# Designing a minibinder against a Bacillota mRNA interferase

The target is an mRNA interferase from Bacillota, a member of a class of bacterial enzymes that cleave messenger RNA.

Target sequence: MKRGEVYLADLSPVQGSEQGGKRPVVIIQNNVGNRHSPTVIVAAITGKINKAKIPTHVEISKEAYKLDMDSVILLEQIRTVDKTRLQEKLTYLDEDKMREVNEALKVSLELEPKKKRKKNKTNRK

The site considered here brings together the target's Gly20 to Pro24, Thr46 to Lys48, Lys62 on a helix, the stretch from Lys66 to Ser71, and the nearby Leu8, Glu88 and Leu90. The binder has 63 residues, arranged as two helices joined by a long loop.

Starting binder: SDEELLREIYALIKTLERMLRYLRNGEVWEGYYGDLSPAELEREYRSYRRQLRRLLREYARRN

Folding the sequences together gives this model.
Amino acid sequence: MKRGEVYLADLSPVQGSEQGGKRPVVIIQNNVGNRHSPTVIVAAITGKINKAKIPTHVEISKEAYKLDMDSVILLEQIRTVDKTRLQEKLTYLDEDKMREVNEALKVSLELEPKKKRKKNKTNRK
Amino acid sequence: SDEELLREIYALIKTLERMLRYLRNGEVWEGYYGDLSPAELEREYRSYRRQLRRLLREYARRN
């Protein structure tokens, strides 16, 4: 198990608005923890695409990553789970996609100062 | 290669089988497929059916 790998996992039971059931998850825990801990930290993946840009969501295409559907990684839906909840490895995310995951995770957990927001607005796309 | 094309066809058939099993009884990958409405899932299913037809035509063209 390594950071950036995607597994099928059973996230049941859950309560309320928690993302549960059998679904893809991506490992976001560092690899020292992945080697030595009985648990891993994961983010849930959904096939429900939201048209609005949400800064804690990262889109992944079914063609690029061999998923059944175009999907979204939900960096606000993170959990610590026992490794035995992870079933088969489905795919892995490349370094560029993991960079997007890292940025979304920083937003989700408020891990960086917001000093350079204006630069993103001026890059005429 | 023909081998890579056959692997893609097989994977796509497996995906379609999982979608049908979910639609029939709801127990396969229920957190993942269950996030979609029936209409959304039907749209994905039809998209995969079209892709499968395209790959099968390509295989027949080569052989």

All structures and binding effects below come from computation, and none has been measured. Each trial mutates the binder and is compared with the best design so far. The starting design has no reliably predicted position on the target.

## The loop between the helices

Trial 1 combines Y32H and Y33E and is predicted to impair binding. Adjacent loop tyrosines become a smaller ring and an acid. Neither the start nor the variant docks convincingly, so contacts cannot explain the difference. The starting design stays.

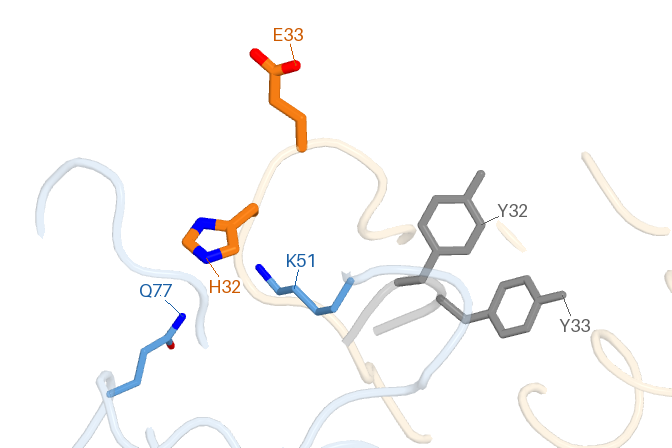
Y32H and Y33E near target Lys51 and Gln77, with the old binder laid onto the new pose; in the close-ups, old side chains are gray, new ones orange and target residues blue. Here and below, any dashes link polar atoms that lie close in one sampled model; the description keeps to bonds found in a majority of the models.

Trial 2 makes W29D and Y32W, and computed binding goes up. A defined pose now appears. Binder Trp32 lies against target Arg23, Pro24, Leu67, Asp68, Met69 and Leu90, hydrogen bonds to Ser71, and pairs its backbone with that of Lys22. Binder Asp29 only grazes target Ser12, Gly21 and Lys22. The broad indole ring plausibly anchors the loop by bridging separate segments of the target, although the mutations are not tested apart. Both are carried forward.

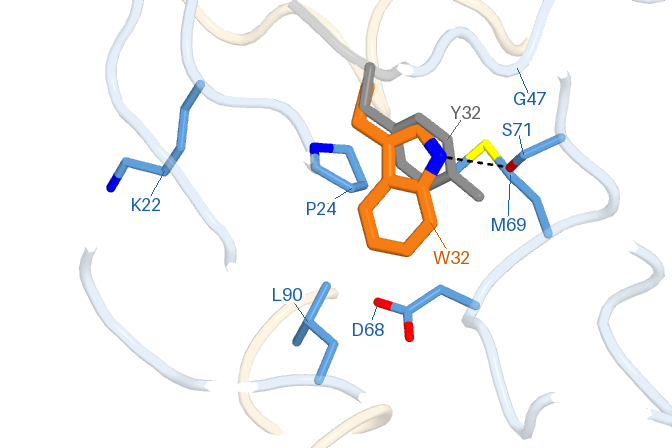
Y32W among target Lys22, Pro24, Gly47, Asp68, Met69, Ser71 and Leu90.

## Helix and loop contacts around target Asp68

Trial 3, with T15H, Y33H and E44D, gives a poorer predicted binder. Previously, Thr15 in the binder's first helix and Tyr33 in its loop each hydrogen bonded to target Asp68, while Glu44 in the second helix formed a salt bridge with target Lys62. The variant has no dependable pose. Histidine changes the geometry of the hydrogen bond donors and aspartate shortens the acid's reach, so any of these could be responsible. None is kept.

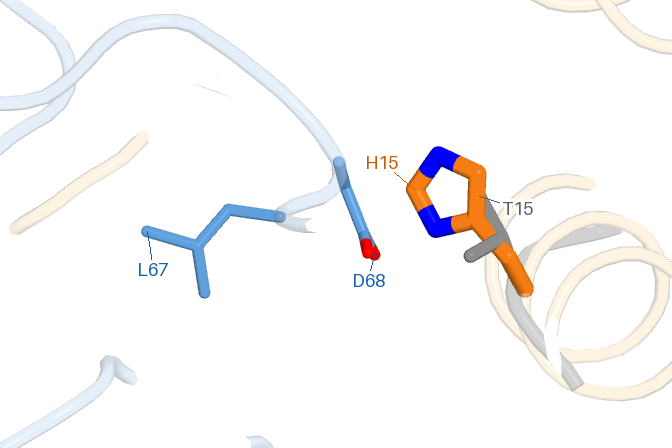
T15H beside target Leu67 and Asp68, with the variant laid onto the earlier design's pose.

Trial 4 introduces R18K, D29T, W32Q and D35A, and computed binding falls steeply. The pose becomes uncertain. Beyond the tryptophan ring, the binder gives up Arg18, which formed salt bridges with target Asp68 and Glu88, and Asp35, which paired with target Arg23 and hydrogen bonded to Thr46 and the Gly47 backbone. Alanine cannot supply those polar interactions, and lysine lacks arginine's broad charged group. The blame cannot be divided, and the set is discarded.

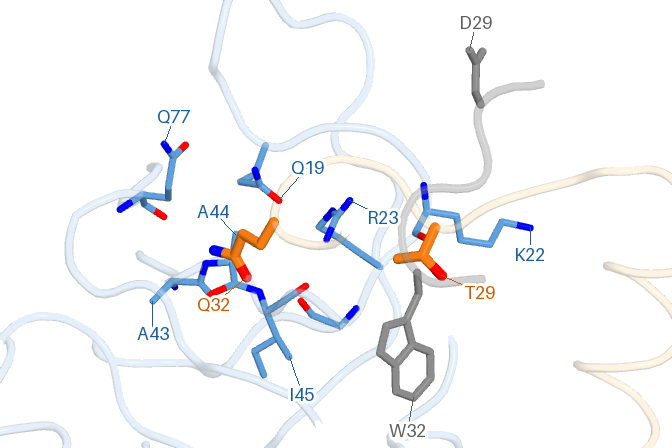
W32Q and D29T with target Gln19, Lys22 to Pro24, Ala43 to Ile45 and Gln77, the variant laid onto the earlier design's pose.

In trial 5, N25G, G26P and Y48H are predicted to improve binding greatly. The contacts do little to explain this. Binder positions 25 and 26 make no lasting contact before or after. In the second helix, His48 rests on target Asp68 and bonds to its backbone as Tyr48 did, but lacks the tyrosine's bond to the Leu67 backbone. Glycine and proline may help the loop adopt a suitable turn, though that is conjecture. This becomes the best design so far.

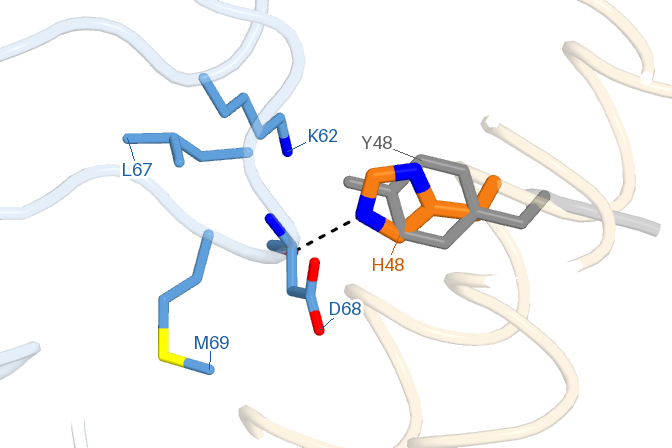
Y48H beside target Lys62, Leu67, Asp68 and Met69.

## The loop along target Gly20 to Arg23

Trial 6 applies E30D, G31S and Y33L, producing a much poorer predicted binder. Binder Asp30 gains contact with target Gly21 and a backbone bond to Lys22, but Ser31 loses the glycine's backbone bond to target Arg23. Leu33 cannot replace the tyrosine's hydrogen bond to target Asp68 and merely brushes Met69. Binder Trp32 also loses its bond to target Ser71, and binder Arg18 its salt bridge to Glu88. The loop appears to be reseated less favorably, and the mutations are dropped.

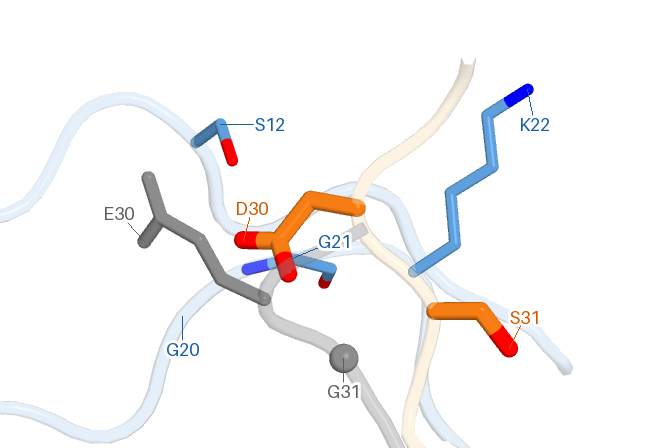
E30D and G31S near target Ser12, Gly20, Gly21 and Lys22, with the old binder laid onto the new pose.

With E30K, G31A and E44K in trial 7, computed binding drops sharply. No trustworthy pose remains. Binder Glu30 had little contact to lose, but Glu44 paired with target Lys62, where a lysine would face a like charge. Binder Gly31 is again replaced, suggesting that the loop may need glycine's backbone freedom, although neither trial isolates it. The trial 5 design stays.

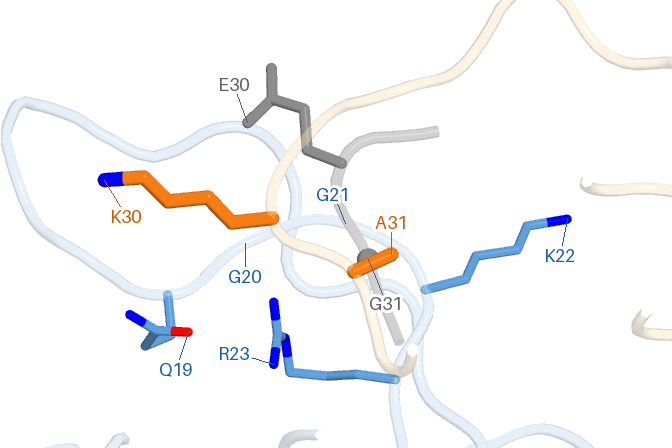
G31A and E30K beside target Gln19 to Arg23.

## Charged side chains across the interface

Trial 8 brings E8Q, K14R, R18Q and D29K, which are predicted to impair binding severely. The binder's first helix had salt bridges from Glu8 to target Lys66, from Lys14 to Glu88, and from Arg18 to Asp68 and Glu88. Binder Asp29 bonded to the backbone of target Lys22. None of the replacements holds a steady contact. Losing complementary charges probably loosens the helix, and the variant is set aside.

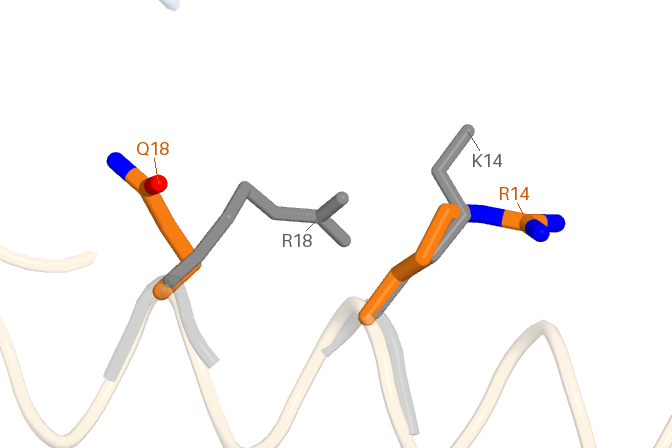
R18Q and K14R, with the old binder laid onto the new pose and no target residue close enough to be drawn.

Trial 9 tests D35E, E44Q and H48Y, and computed binding goes down. Binder Glu35 keeps the aspartate's polar links to target Arg23, Thr46 and Gly47, and Tyr48 matches the histidine's contacts with target Asp68. The clearest loss is at binder position 44, where neutral glutamine gives up both the salt bridge to target Lys62 and the packing on Met69. That may contribute, though the other mutations could carry costs that contacts do not reveal. None is retained.

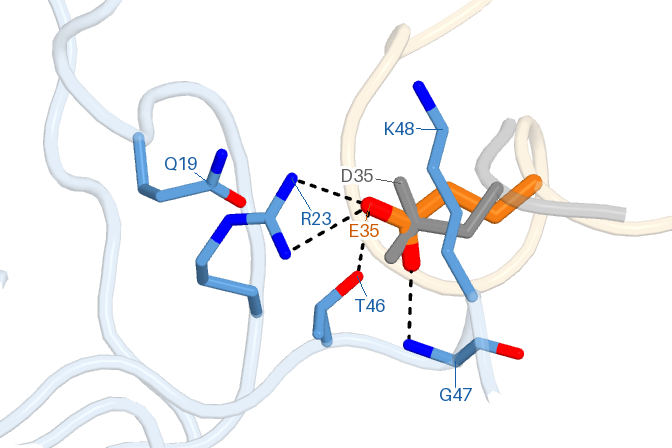
D35E among target Gln19, Arg23, Thr46, Gly47 and Lys48.

## The surface around target Met69

Trial 10 makes the single mutation L36Y and yields a better predicted binder. In the binder's loop, Leu36 touched only target Met69. Tyrosine keeps that contact, extends to Gly47, and hydrogen bonds to Ser71 and the Asp70 backbone. A ring tipped with a hydroxyl seems well suited to a greasy patch with a polar edge. Binder Leu41 also comes to rest on target Met69. Binder Thr15 loses its bond to target Asp68, and binder Trp32 its packing on Leu67 and Met69, but the balance favors Tyr36, which is kept.

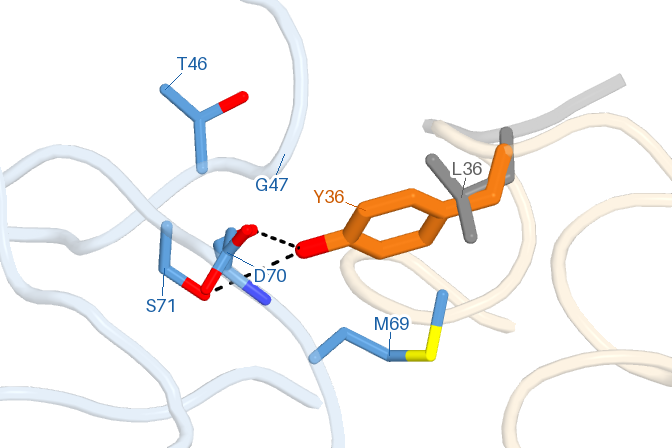
L36Y among target Thr46, Gly47, Met69, Asp70 and Ser71.

Trial 11 pairs L41I with E44S and leaves computed binding essentially unchanged. Binder Ile41 covers target Met69 as leucine did. Ser44 still touches target Lys62 and Met69, trading the salt bridge for a hydrogen bond to the Asp68 backbone, so a charge here appears dispensable. The first helix gains contact with target Lys66, while binder His48 lets go of Asp68. These changes seem to cancel, and the trial 10 design stays.

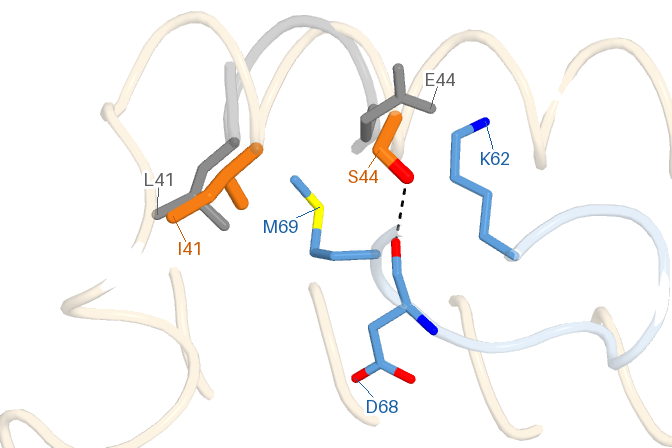
E44S and L41I beside target Lys62, Asp68 and Met69.

The T15V, E30A, E40P and L41F variant of trial 12 is a far poorer predicted binder. It cannot be placed on the target with confidence. Binder Thr15 had leaned on target Asp68, and binder Glu40 and Leu41 on Met69, while Glu30 had no regular partner. Proline could distort the second helix, and phenylalanine could crowd the methionine, but neither explanation is tested alone. The set is dropped.

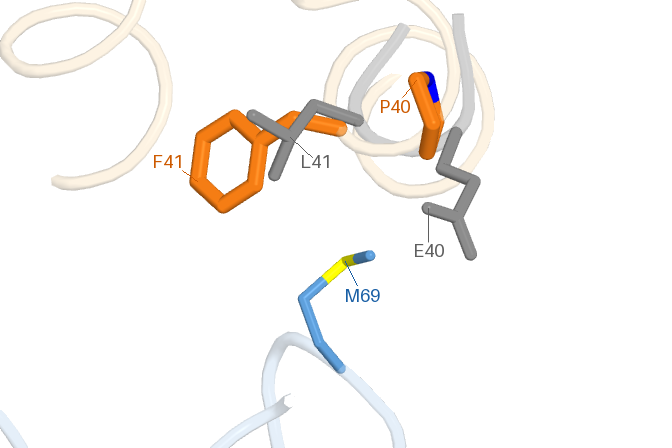
L41F and E40P beside target Met69, with the variant laid onto the earlier design's pose.

Trial 13, combining E30I and H48R, is predicted to impair binding. Binder Ile30 just reaches target Lys22. Arg48 keeps the histidine's contacts with target Asp68 and adds a bond to the Leu67 backbone, yet binder Glu8 loses its salt bridge to target Lys66. An arginine near target Lys62 might be electrostatically unfavorable, but the contacts give no firm explanation. Glu30 and His48 remain.

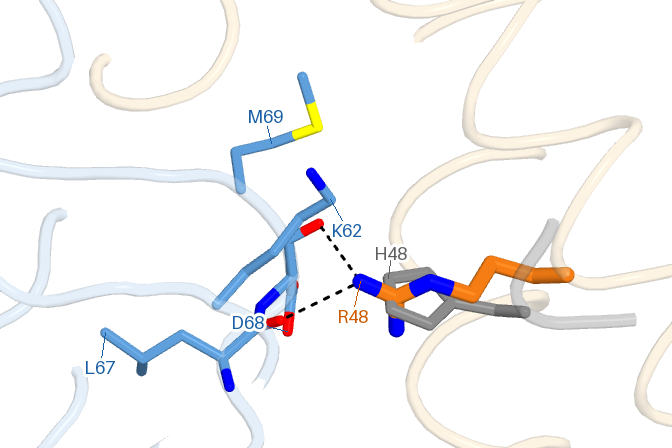
H48R beside target Lys62, Leu67, Asp68 and Met69.

## The first helix and its neighbors

In trial 14, K14R, T15I, L20R and E44S together raise computed binding. Binder Ile15 spreads over target Lys66, Leu67 and Asp68, where threonine touched only Asp68. Ser44 again bonds to the target's Asp68 backbone, and this time binder His48 stays engaged, adding contact with Lys62 and a bond to the Leu67 backbone. Neither new arginine has a steady partner. The larger nonpolar surface of isoleucine is a reasonable explanation, though its share is unknown. All four mutations are carried forward.

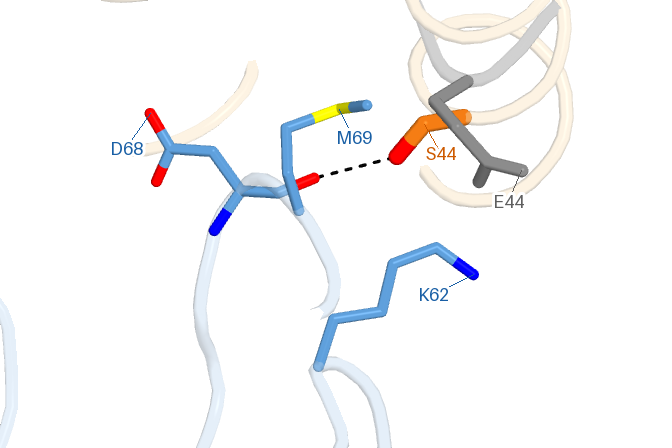
E44S beside target Lys62, Asp68 and Met69.

Trial 15 tests R18Q alone, and computed binding goes down by a wide margin. Binder Arg18 formed salt bridges with target Asp68 and Glu88 and lay against Leu90. Shorter, uncharged glutamine maintains none of this. Binder Ile15 also loses target Lys66, and binder Trp32 loses Leu90 while regaining Met69. The arginine therefore seems both to satisfy the acids and to position its neighbors. It stays.

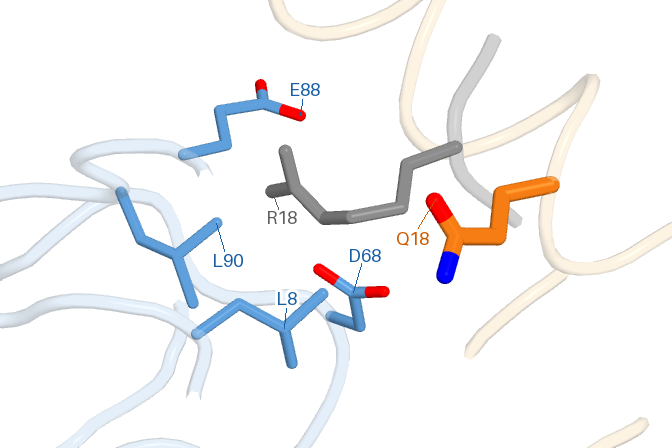
R18Q near target Leu8, Asp68, Glu88 and Leu90.

Trial 16 combines A11L with R18Q and gives a poorer predicted binder. Binder Leu11 touches target Lys66 as alanine did, while Gln18 only skims target Asp68 and Glu88. Binder Ser47 gains a hydrogen bond to target Lys62, but binder Ile15 loses Lys66 and Leu67. The decline is smaller than with R18Q alone, suggesting that leucine partly compensates, although it is never tried with Arg18 present. Neither mutation is kept.

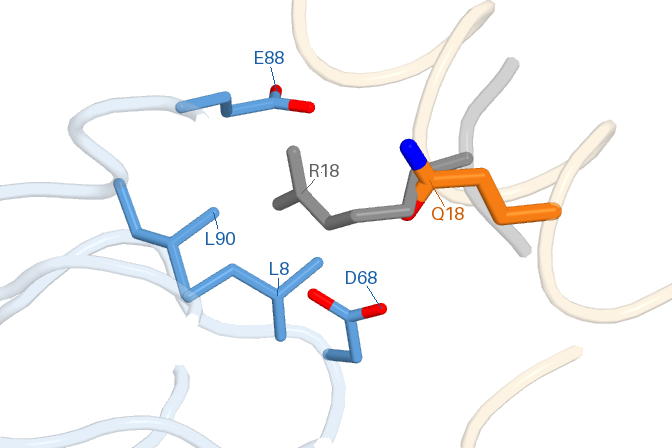
R18Q with target Leu8, Asp68, Glu88 and Leu90.

Trial 17 makes E8Q, A11E, W32S and D35Q, and is predicted to impair binding heavily. A reliable pose is lost. Binder Glu8 and Ala11 had rested on target Lys66. In the loop, serine cannot fill the space left by Trp32, and glutamine lacks the charge with which Asp35 met target Arg23. As in trial 4, those loop positions change together, so their individual weights remain unresolved. The variant is discarded.

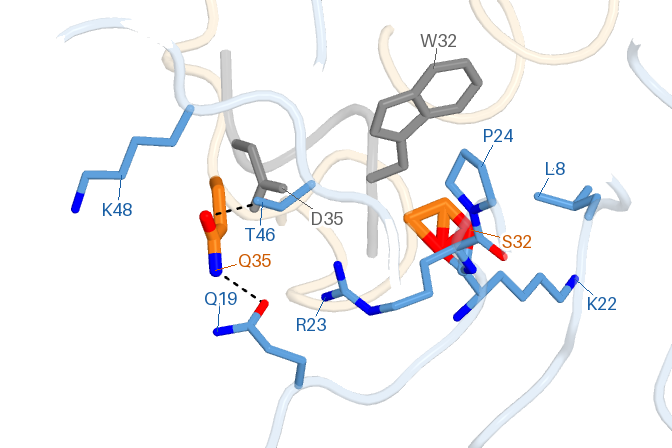
W32S and D35Q with target Leu8, Gln19, Lys22, Arg23, Pro24, Thr46 and Lys48.

## The assembled interface

The best design overall comes from trial 14. It is a far better predicted binder than the start and has a confidently modelled interface. It carries K14R, T15I, L20R, N25G, G26P, W29D, Y32W, L36Y, E44S and Y48H.

Final binder: SDEELLREIYALIRILERMRRYLRGPEVDEGWYGDYSPAELERSYRSHRRQLRRLLREYARRN

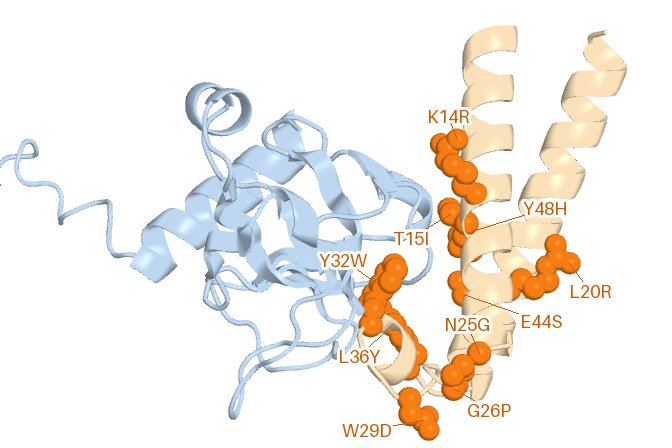
The whole final complex, with the target pale blue, the binder pale orange and side chains that differ from the start shown as orange spheres.

The predictions favor a binder that surrounds the target's Lys66 to Ser71 stretch with both helices and the loop. The most direct evidence supports arginine at binder position 18, between target Asp68 and Glu88, and tyrosine at binder position 36, covering Met69 and bonding to Asp70 and Ser71.

Evidence from combined mutations favors, in the binder's loop, glycine at 31, tryptophan at 32 against target Pro24 and Leu90, tyrosine at 33 to bond with target Asp68, and an acid at 35 facing target Arg23. Gly25 and Pro26 accompany a large predicted gain without steady target contacts. In the helices, the favored pattern is nonpolar side chains at 15 and 41, with serine at 44 and histidine at 48 bonding to the target's backbone around Asp68.

The predictions argue most clearly against replacing binder Arg18 with neutral glutamine. With less certainty, they also disfavor shrinking binder Trp32, neutralizing Asp35, replacing Gly31 or Tyr33, putting proline into the second helix, and placing positive charge opposite target Lys62.